A helical minibinder against a TetR-like domain from Nocardia flavorosea

The starting design is a 75-residue, three-helix minibinder lying against a mostly helical face of a TetR-like C-terminal domain-containing protein from Nocardia flavorosea. All structures and binding outcomes here come from prediction, and none has been measured in an assay.

Target: MAVDAIAELVSEIRIPDTGDFGDDLYELLREAVHLYSDSRPARLIPEIVSEMARHEELAVSFRDGWLRQRRSALTQVLTRARERGELRNDLDTEVCLDLIGGVIYYRFLITGGVLDDQFAKRASQALLGGLASPALQMTAESDGVASRLGEAQQ

Starting design: MSDAEAEAFMKFLAYLYVIAERIVERAEKHGDDDPDLVEVARESLEELEELLEDPDFREMLEEVEEQIDADDAHQ

Computed backbone of the complex, before any changes:
């Protein structure tokens, strides 16, 4: 069985558990940015994607093997954040996974924009603004922002 | 990781391996390929080389090569 080689590739997925969803989300996006910038097999993913329309079994293996691995790591972070009350109650887990993965893949495969730590930071902040629970947003806003939003709407 | 997820991941790696091989082979025959892509393909083969020690992976490579050839013949 090729378990050892698979384990080495899988070990590049670090599942952060800082106790704060915003920090964990940023770390996941930063690791994804470095994966697609630095990992040699991952740098062939655009070639894989270009072949998927022609090769159905390739497309299935990409989704059920490669992509599922990445989504499992995200799911663990989302599960912990949900247990801590940091996620909105009205979000579907699959949609959350699509949003987080989609921001990386759209830039990596489509626009060709720079994948660096600044992108990971900005993307995580934007995603956090859409995914965080009101309680988490109020905690962050108690550091100085929430009262201004309340004043403007009254 | 479940047995089914591990098998799907191993099949994905087999596809990646074969595609990298074909990139390198094309460059050696024609010499007109993107040198950066060829270098990435060669490096990918090196990182995946230990998988060749597993007979199950070698068998899967044969299956993948046959499938790619069959798909291309239907173009």
């Amino acid at each position: 069985m090729a378990v050892d080689a698979i384990a080495e590739l899988v070990s590049e997925i670090r599942i952060p558990d800082t106790g704060d969803f915003g920090d964990d989300l940023y770390e996941l996006l930063r690791e994804a940015v470095h994966l697609y910038s630095d990992s040699r097999p991952a740098r062939l993913i655009p070639e894989i994607v270009s072949e998927m329309a022609r090769h159905e079994e390739l497309a299935v293996s990409f989704r059920d093997g490669w992509l599922r691995q990445r989504r499992s790591a995200l799911t663990q972070v989302l599960t912990r954040a949900r247990e801590r009350g940091e996620l909105r109650n009205d979000l579907d887990t699959e949609v959350c996974l699509d949003l987080i993965g989609g921001v990386i893949y759209y830039r990596f495969l489509i626009t060709g924009g720079v994948l660096d730590d600044q992108f990971a930071k900005r993307a995580s902040q934007a995603l956090l603004g859409g995914l965080a629970s009101p309680a988490l947003q109020m905690t962050a806003e108690s550091d100085g922002v929430a009262s201004r939003l309340g004043e403007a709407q009254q | 990781m479940s047995d089914a997820e591990a098998e799907a991941f191993m099949k994905f790696l087999a596809y990646l391996y074969v595609i990298a091989e074909r990139i390198v082979e094309r460059a050696e025959k024609h010499g007109d390929d993107d040198p950066d892509l060829v270098e990435v393909a060669r490096e990918s083969l090196e990182e995946l080389e230990e998988l060749l020690e597993d007979p199950d992976f070698r068998e899967m490579l044969e299956e993948v090569e046959e499938q790619i050839d069959a798909d291309d013949a239907h173009q």

The binder's first helix lays Phe9, Phe12, Tyr15 and Leu16 across a largely hydrophobic surface. Its second runs past target Arg40, Arg43 and Leu44, and its third reaches target His55 and Glu57. Each step changes the parent, the best design so far. Changed residues are always the binder's, and their contacts are the target's.

Step 1 puts methionine in place of Phe9, which packs on target Val10, Gly65, Trp66 and Gln69, and arginine in place of Glu47, which pairs with Arg40. Carrying both, the binder is predicted to bind like the parent, which stays. Met9 covers much the same patch, and Arg47 hydrogen-bonds to the backbone of target Leu9. Neither the ring nor that salt bridge seems essential.

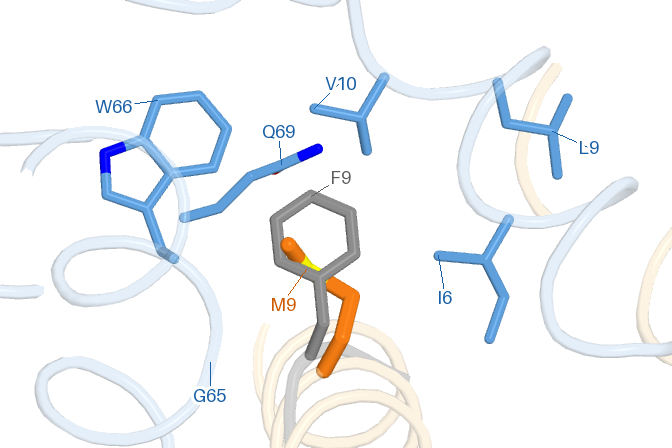
Methionine in place of Phe9 near target Val10, Gly65 and Trp66, with the old side chain gray, the new one orange and target residues blue. Each close-up shows one of several predicted models, with close polar atoms joined by dashes; some don't hold up in repeat predictions, and the text doesn't count them.

Step 2 puts leucine in place of that same Phe9, leucine in place of Ile23, which grazes target Leu44 and Glu47, and glutamine in place of Leu48, which has no steady partner. Predicted binding remains comparable, and the parent stands. Leu9 keeps Val10, Gly65 and Trp66, so a smaller hydrophobic group apparently serves. The other two stay peripheral.

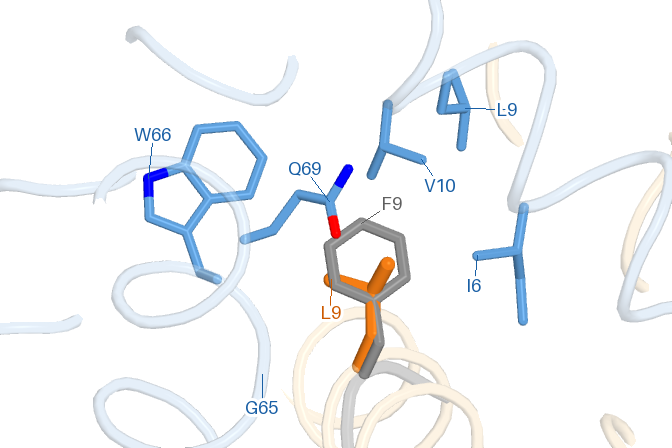
Leucine in place of Phe9, with target Ile6, Val10, Gly65 and Trp66.

Step 3 puts lysine in place of Tyr15, which lies on target Glu57 and Leu58, and asparagine in place of Glu50, which makes no lasting contact. This variant's predicted binding is far weaker than the parent's. Lys15 touches Leu58 and hydrogen-bonds to Ser61, but the pose shifts and binder Lys11 loses its bridge to Glu57. A flexible, charged chain probably supports this edge less well than a ring.

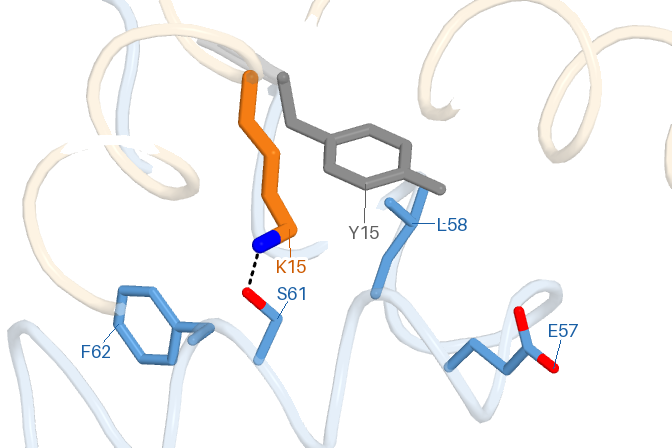
Lysine in place of Tyr15, with target Glu57, Leu58 and Ser61.

Step 4 puts tyrosine in place of Phe12, nestled among target Ile45, Ile48, Ser61, Phe62 and Trp66, and proline in place of Leu16, which meets Pro41, Leu44 and Ile48. The binder is predicted to hold far more loosely than the parent, and no reliable pose emerges. Proline likely disrupts the helix, and a hydroxyl may be awkward in that greasy pocket.

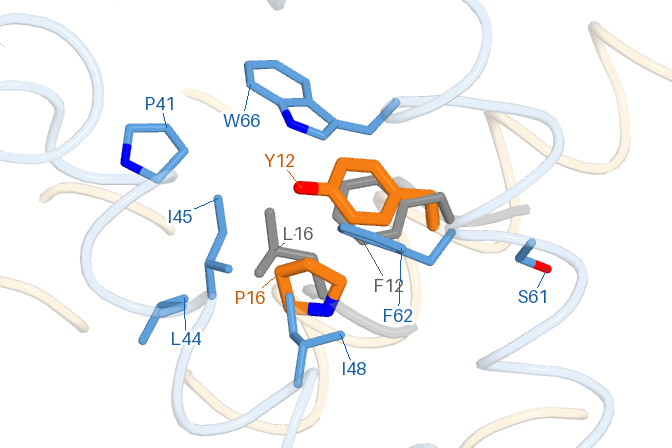
Tyrosine in place of Phe12 and proline in place of Leu16, with target Leu44, Ile48, Phe62 and Trp66.

Step 5 puts arginine in place of Tyr15, over target Glu57 and Leu58, asparagine in place of the noncontacting Glu50, and tryptophan in place of Asp54, which touches Ala2. Together they greatly reduce predicted binding, leaving no trustworthy pose. Losing the tyrosine is again a suspect, but Asn50 accompanies both basic replacements and cannot be cleared.

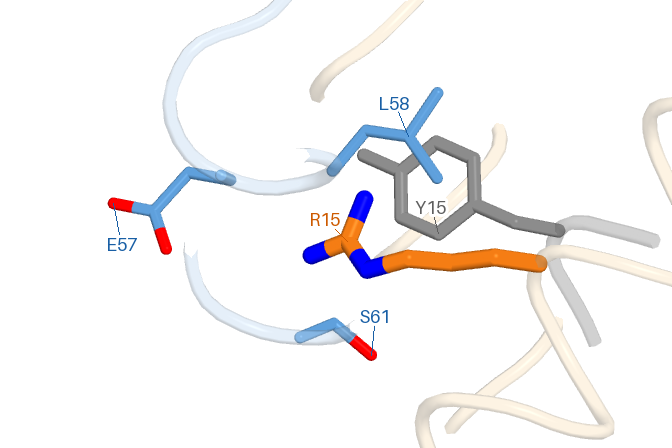
Arginine in place of Tyr15, with target Glu57, Leu58 and Ser61.

Step 6 puts glutamine in place of both Glu5, which rests on target Arg68, and Ser44, which hydrogen-bonds to the backbone of Arg40. With these, the binder is expected to bind like the parent, which is kept. Gln5 stays on Arg68, while Gln44 packs on Pro41 and Leu44, perhaps an even trade for the hydrogen bond.

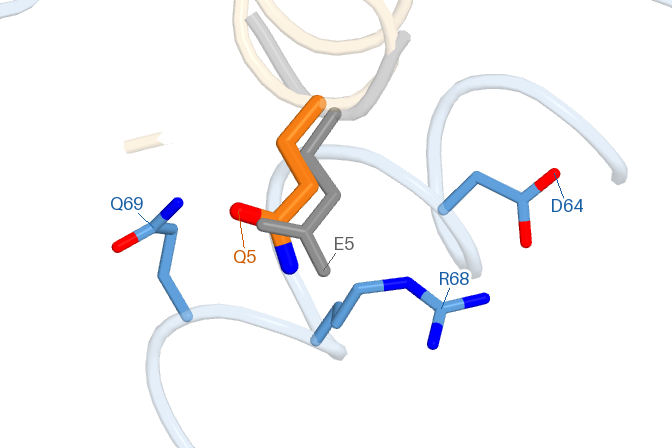
Glutamine in place of Glu5, with target Asp64, Arg68 and Gln69.

Step 7 puts aspartate in place of both Met1, which brushes target Gln69, and Phe12, in its pocket by Phe62 and Trp66. It also puts glutamine in place of Glu47, the partner of Arg40. Predicted binding deteriorates. The pose shifts, Asp1 has no regular partner, Gln47 moves to Ala2, Val3 and Ile6, and Asp12 touches only Val10. A short carboxylate is presumably a poor filler for a hydrophobic pocket.

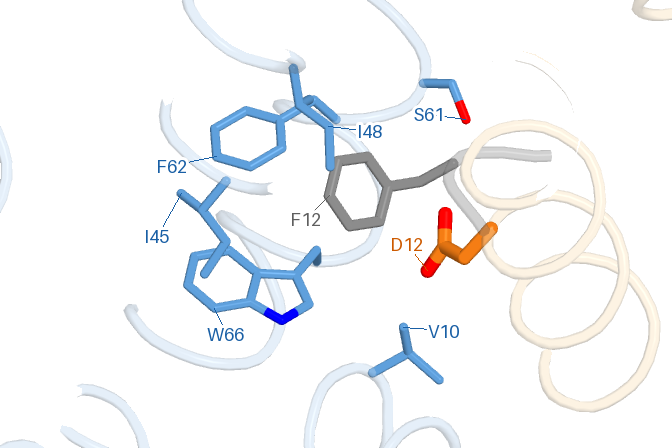
Aspartate in place of Phe12, with target Val10, Ile48, Phe62 and Trp66.

Step 8 puts valine in place of the pocket-bound Phe12 and alanine in place of Ile19, which packs on target Glu51. Modelled binding is far weaker than the parent's. Val12 just reaches Phe62, and Ala19 only grazes Glu47. Both shrink, so the blame is shared, but hydrophobicity without bulk looks insufficient.

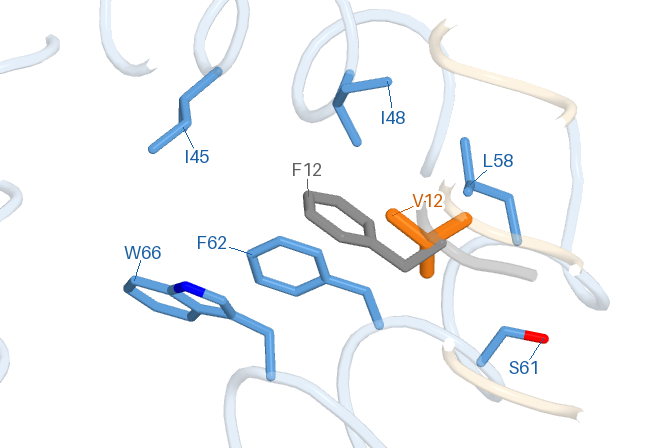
Valine in place of Phe12, with target Ile48, Phe62 and Trp66.

Step 9 puts glutamine in place of Phe9, on target Val10, Gly65, Trp66 and Gln69; tyrosine in place of Leu16, on Pro41, Leu44 and Ile48; and isoleucine in place of Val40, on Arg43 and Leu44. The binder is predicted to hold more tightly, and becomes the new parent. In a shifted pose, Gln9 and Tyr16 hydrogen-bond to the backbones of Val10 and Pro41 respectively, and Ile40 extends to Arg40. Satisfying exposed backbone while adding packing may explain the gain, though no single change can claim it.

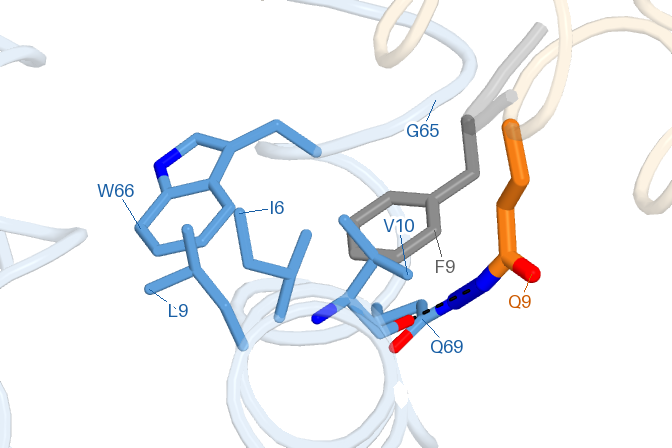
Glutamine in place of Phe9, with target Val10, Gly65 and Trp66.

Step 10 puts histidine in place of Leu13, on target Val10; phenylalanine in place of Tyr15, on Glu57, Leu58 and Ser61; and tryptophan in place of Asp71, which hydrogen-bonds to His55. The predicted effect is to reduce binding. His13 moves to Ala7, Phe15 keeps only Leu58, and Trp71 packs on Arg54 and His55 without the hydrogen bond. This edge may need polar groups as well as rings.

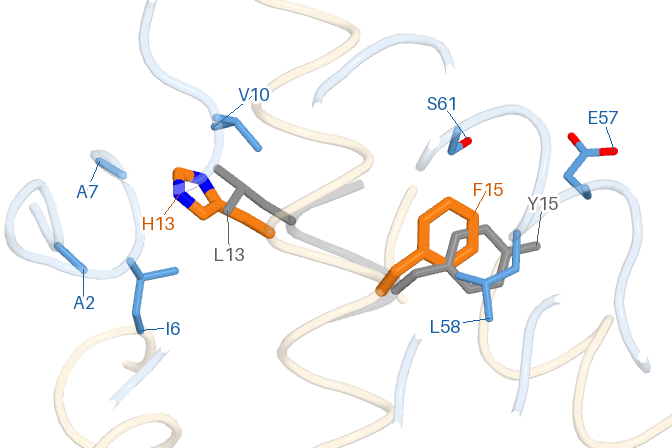
Phenylalanine in place of Tyr15 and histidine in place of Leu13, with target Ala7, Val10, Glu57 and Leu58.

Step 11 puts lysine in place of Phe12, still against target Ile48, Phe62 and Trp66; isoleucine in place of Leu37, on Leu44 and Glu47; and leucine in place of Glu47, now on Ala2 and Ile6. So changed, the binder is predicted to bind worse than the parent. Leu47 keeps its partners and Ile37 loses Leu44. Lys12 hydrogen-bonds to Gln69 and the Val10 backbone but abandons Ile48 and Phe62, probably a poor exchange for a filled pocket.

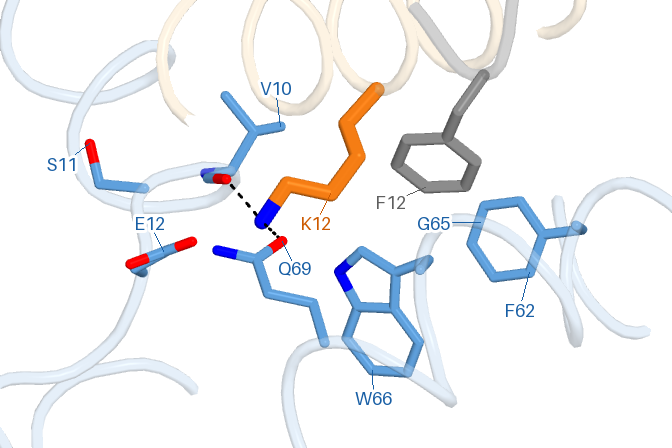
Lysine in place of Phe12, with target Val10, Phe62, Trp66 and Gln69.

Step 12 puts arginine in place of Ala6, which has no steady contact; glutamine in place of Ser44, now skimming target Ile6 and Leu44; and phenylalanine in place of Ile68, on His55. Predicted binding improves, and all three carry forward. Arg6 remains unengaged, Gln44 reaches Pro41, and Phe68 sits on His55, where ring against ring could help. Gln44 brought no net gain in step 6, so the new pose or its companions may matter.

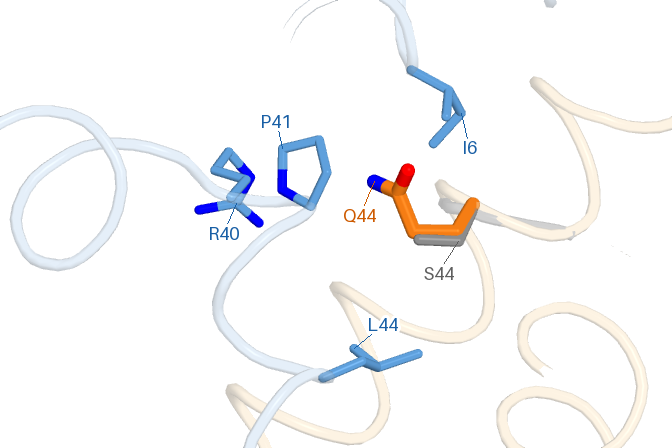
Glutamine in place of Ser44, with target Ile6, Pro41 and Leu44.

Step 13 puts glutamate in place of Gln44, on target Pro41, and phenylalanine in place of Glu47, on Ala2 and Ala5. Computed binding is weaker than the parent's. Glu44 bridges to Arg40 and touches Leu44, but Phe47 only brushes Arg40, and binder Gln9 loses its bond to the Val10 backbone. The salt bridge apparently cannot offset the losses.

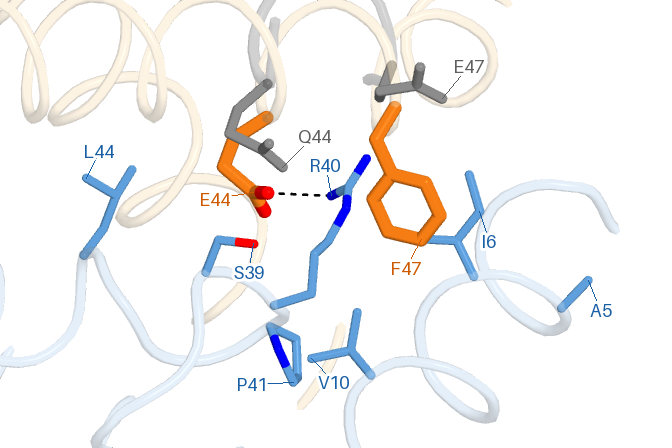
Phenylalanine in place of Glu47 and glutamate in place of Gln44, with target Ala5, Arg40, Pro41 and Leu44.

Step 14 puts arginine in place of Lys11, which pairs with target Glu57 and touches Ser61, and alanine in place of Tyr16, which spans Ile6, Leu9, Pro41, Leu44 and Ile48. The binder is predicted to grip more tightly, and takes over as parent. Arg11 keeps only Ser61, and Ala16 scarcely meets Ile6 and Ile48, so their own contacts do not explain it. Removing bulk may let the helix settle, since binder Phe12 gains Leu58 and Tyr15 gains His55.

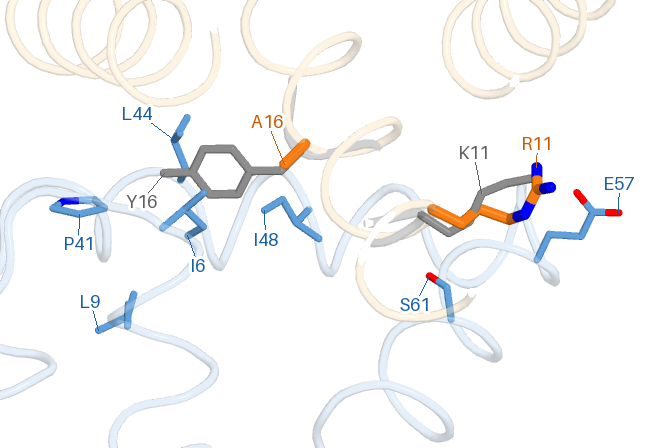
Alanine in place of Tyr16 and arginine in place of Lys11, with target Ile6, Ile48, Glu57 and Ser61.

Step 15 puts glutamate in place of Gln9, now hydrogen-bonded to the backbone of target Gly65 and packed on Trp66; phenylalanine in place of Ile23, on Glu47; and glutamate in place of Leu37, on Arg43 and Glu47. The result is a large drop in predicted binding. Phe23 keeps its partner and Glu37 bridges to Arg43, but Glu9 makes only glancing contacts. Unlike an amide, a carboxylate cannot donate to a backbone carbonyl, which may contribute.

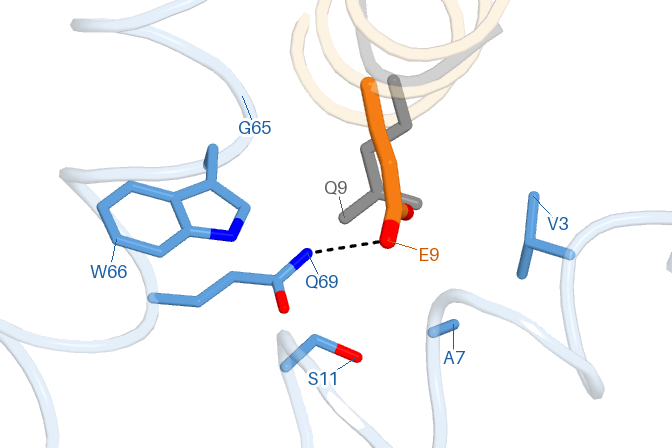
Glutamate in place of Gln9, with target Gly65, Trp66 and Gln69.

Step 16 puts aspartate in place of Glu5, which skims target Asp64, Gly65 and Gln69; threonine in place of Glu47, on Ala5; and glutamine in place of Leu48, now on Ile6. This binder is expected to bind worse than the parent. Asp5 bridges to Arg68, Thr47 packs on Asp4, and Gln48 barely reaches Asp4. Glutamine was tolerated at 48 in step 2, but here it displaces a hydrophobic contact, a plausible cost.

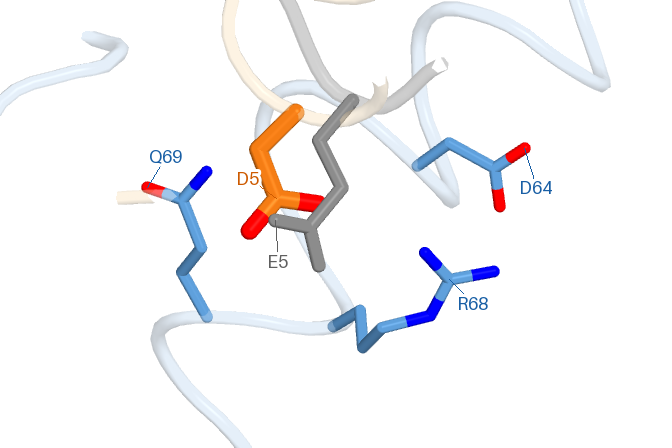
Aspartate in place of Glu5, with target Asp64, Arg68 and Gln69.

Step 17 puts methionine in place of Gln9, on target Gly65 and Trp66; leucine in place of Ile23, on Glu47; and aspartate in place of Gln67, which hydrogen-bonds to Glu57. Modelled binding deteriorates. Leu23 stays on Glu47, Asp67 turns to His55, and Met9 adds Ile6 and Val10 but forfeits the backbone bond. Methionine was acceptable in the original pose, so that lost bond, or an acid near Glu57, may be responsible.

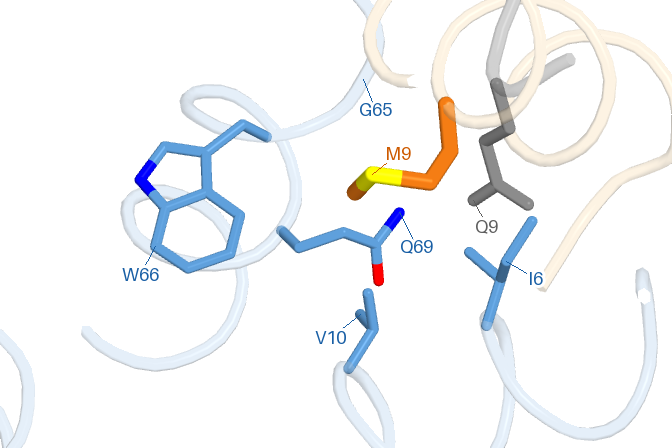
Methionine in place of Gln9, with target Ile6, Val10, Gly65 and Trp66.

The best design is therefore that of step 14, with a confidently modelled interface and far better predicted binding than the start. It carries Arg6, Gln9, Arg11, Ala16, Ile40, Gln44 and Phe68.

Final design: MSDAEREAQMRFLAYAYVIAERIVERAEKHGDDDPDLVEIAREQLEELEELLEDPDFREMLEEVEEQFDADDAHQ

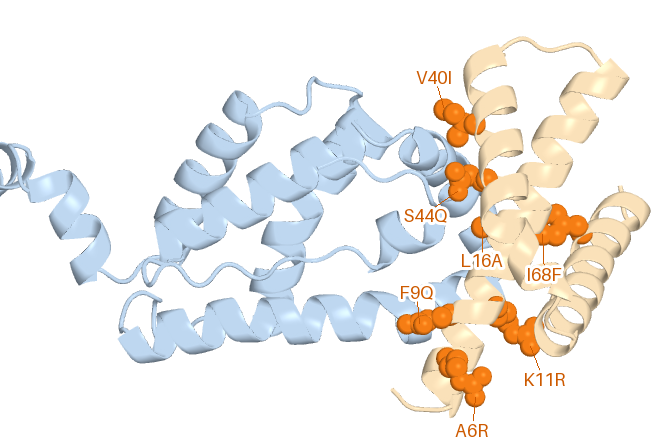
The whole final complex, with the target pale blue, the binder pale orange and side chains that differ from the start as orange spheres.

Although every change came in company, the predictions favor keeping binder Phe12 in the pocket of target Ile48, Leu58, Phe62 and Trp66, and binder Tyr15 across His55, Glu57 and Leu58. Every variant replacing either fared worse. Around them, the favored design uses glutamines at 9 and 44 to bond to target backbone, a small residue at 16, aliphatic chains at 19, 37, 40 and 48, and a ring at 68 against target His55. Binder Asp34 and Glu43 pair with target Arg43 and Arg40, while binder Gln67 and Asp71 hydrogen-bond to Glu57 and His55. The predictions argue against small or charged residues at 12, basic ones at 15, proline at 16 and an acid at 9, and against giving up packing or backbone bonds for a new salt bridge at the rim.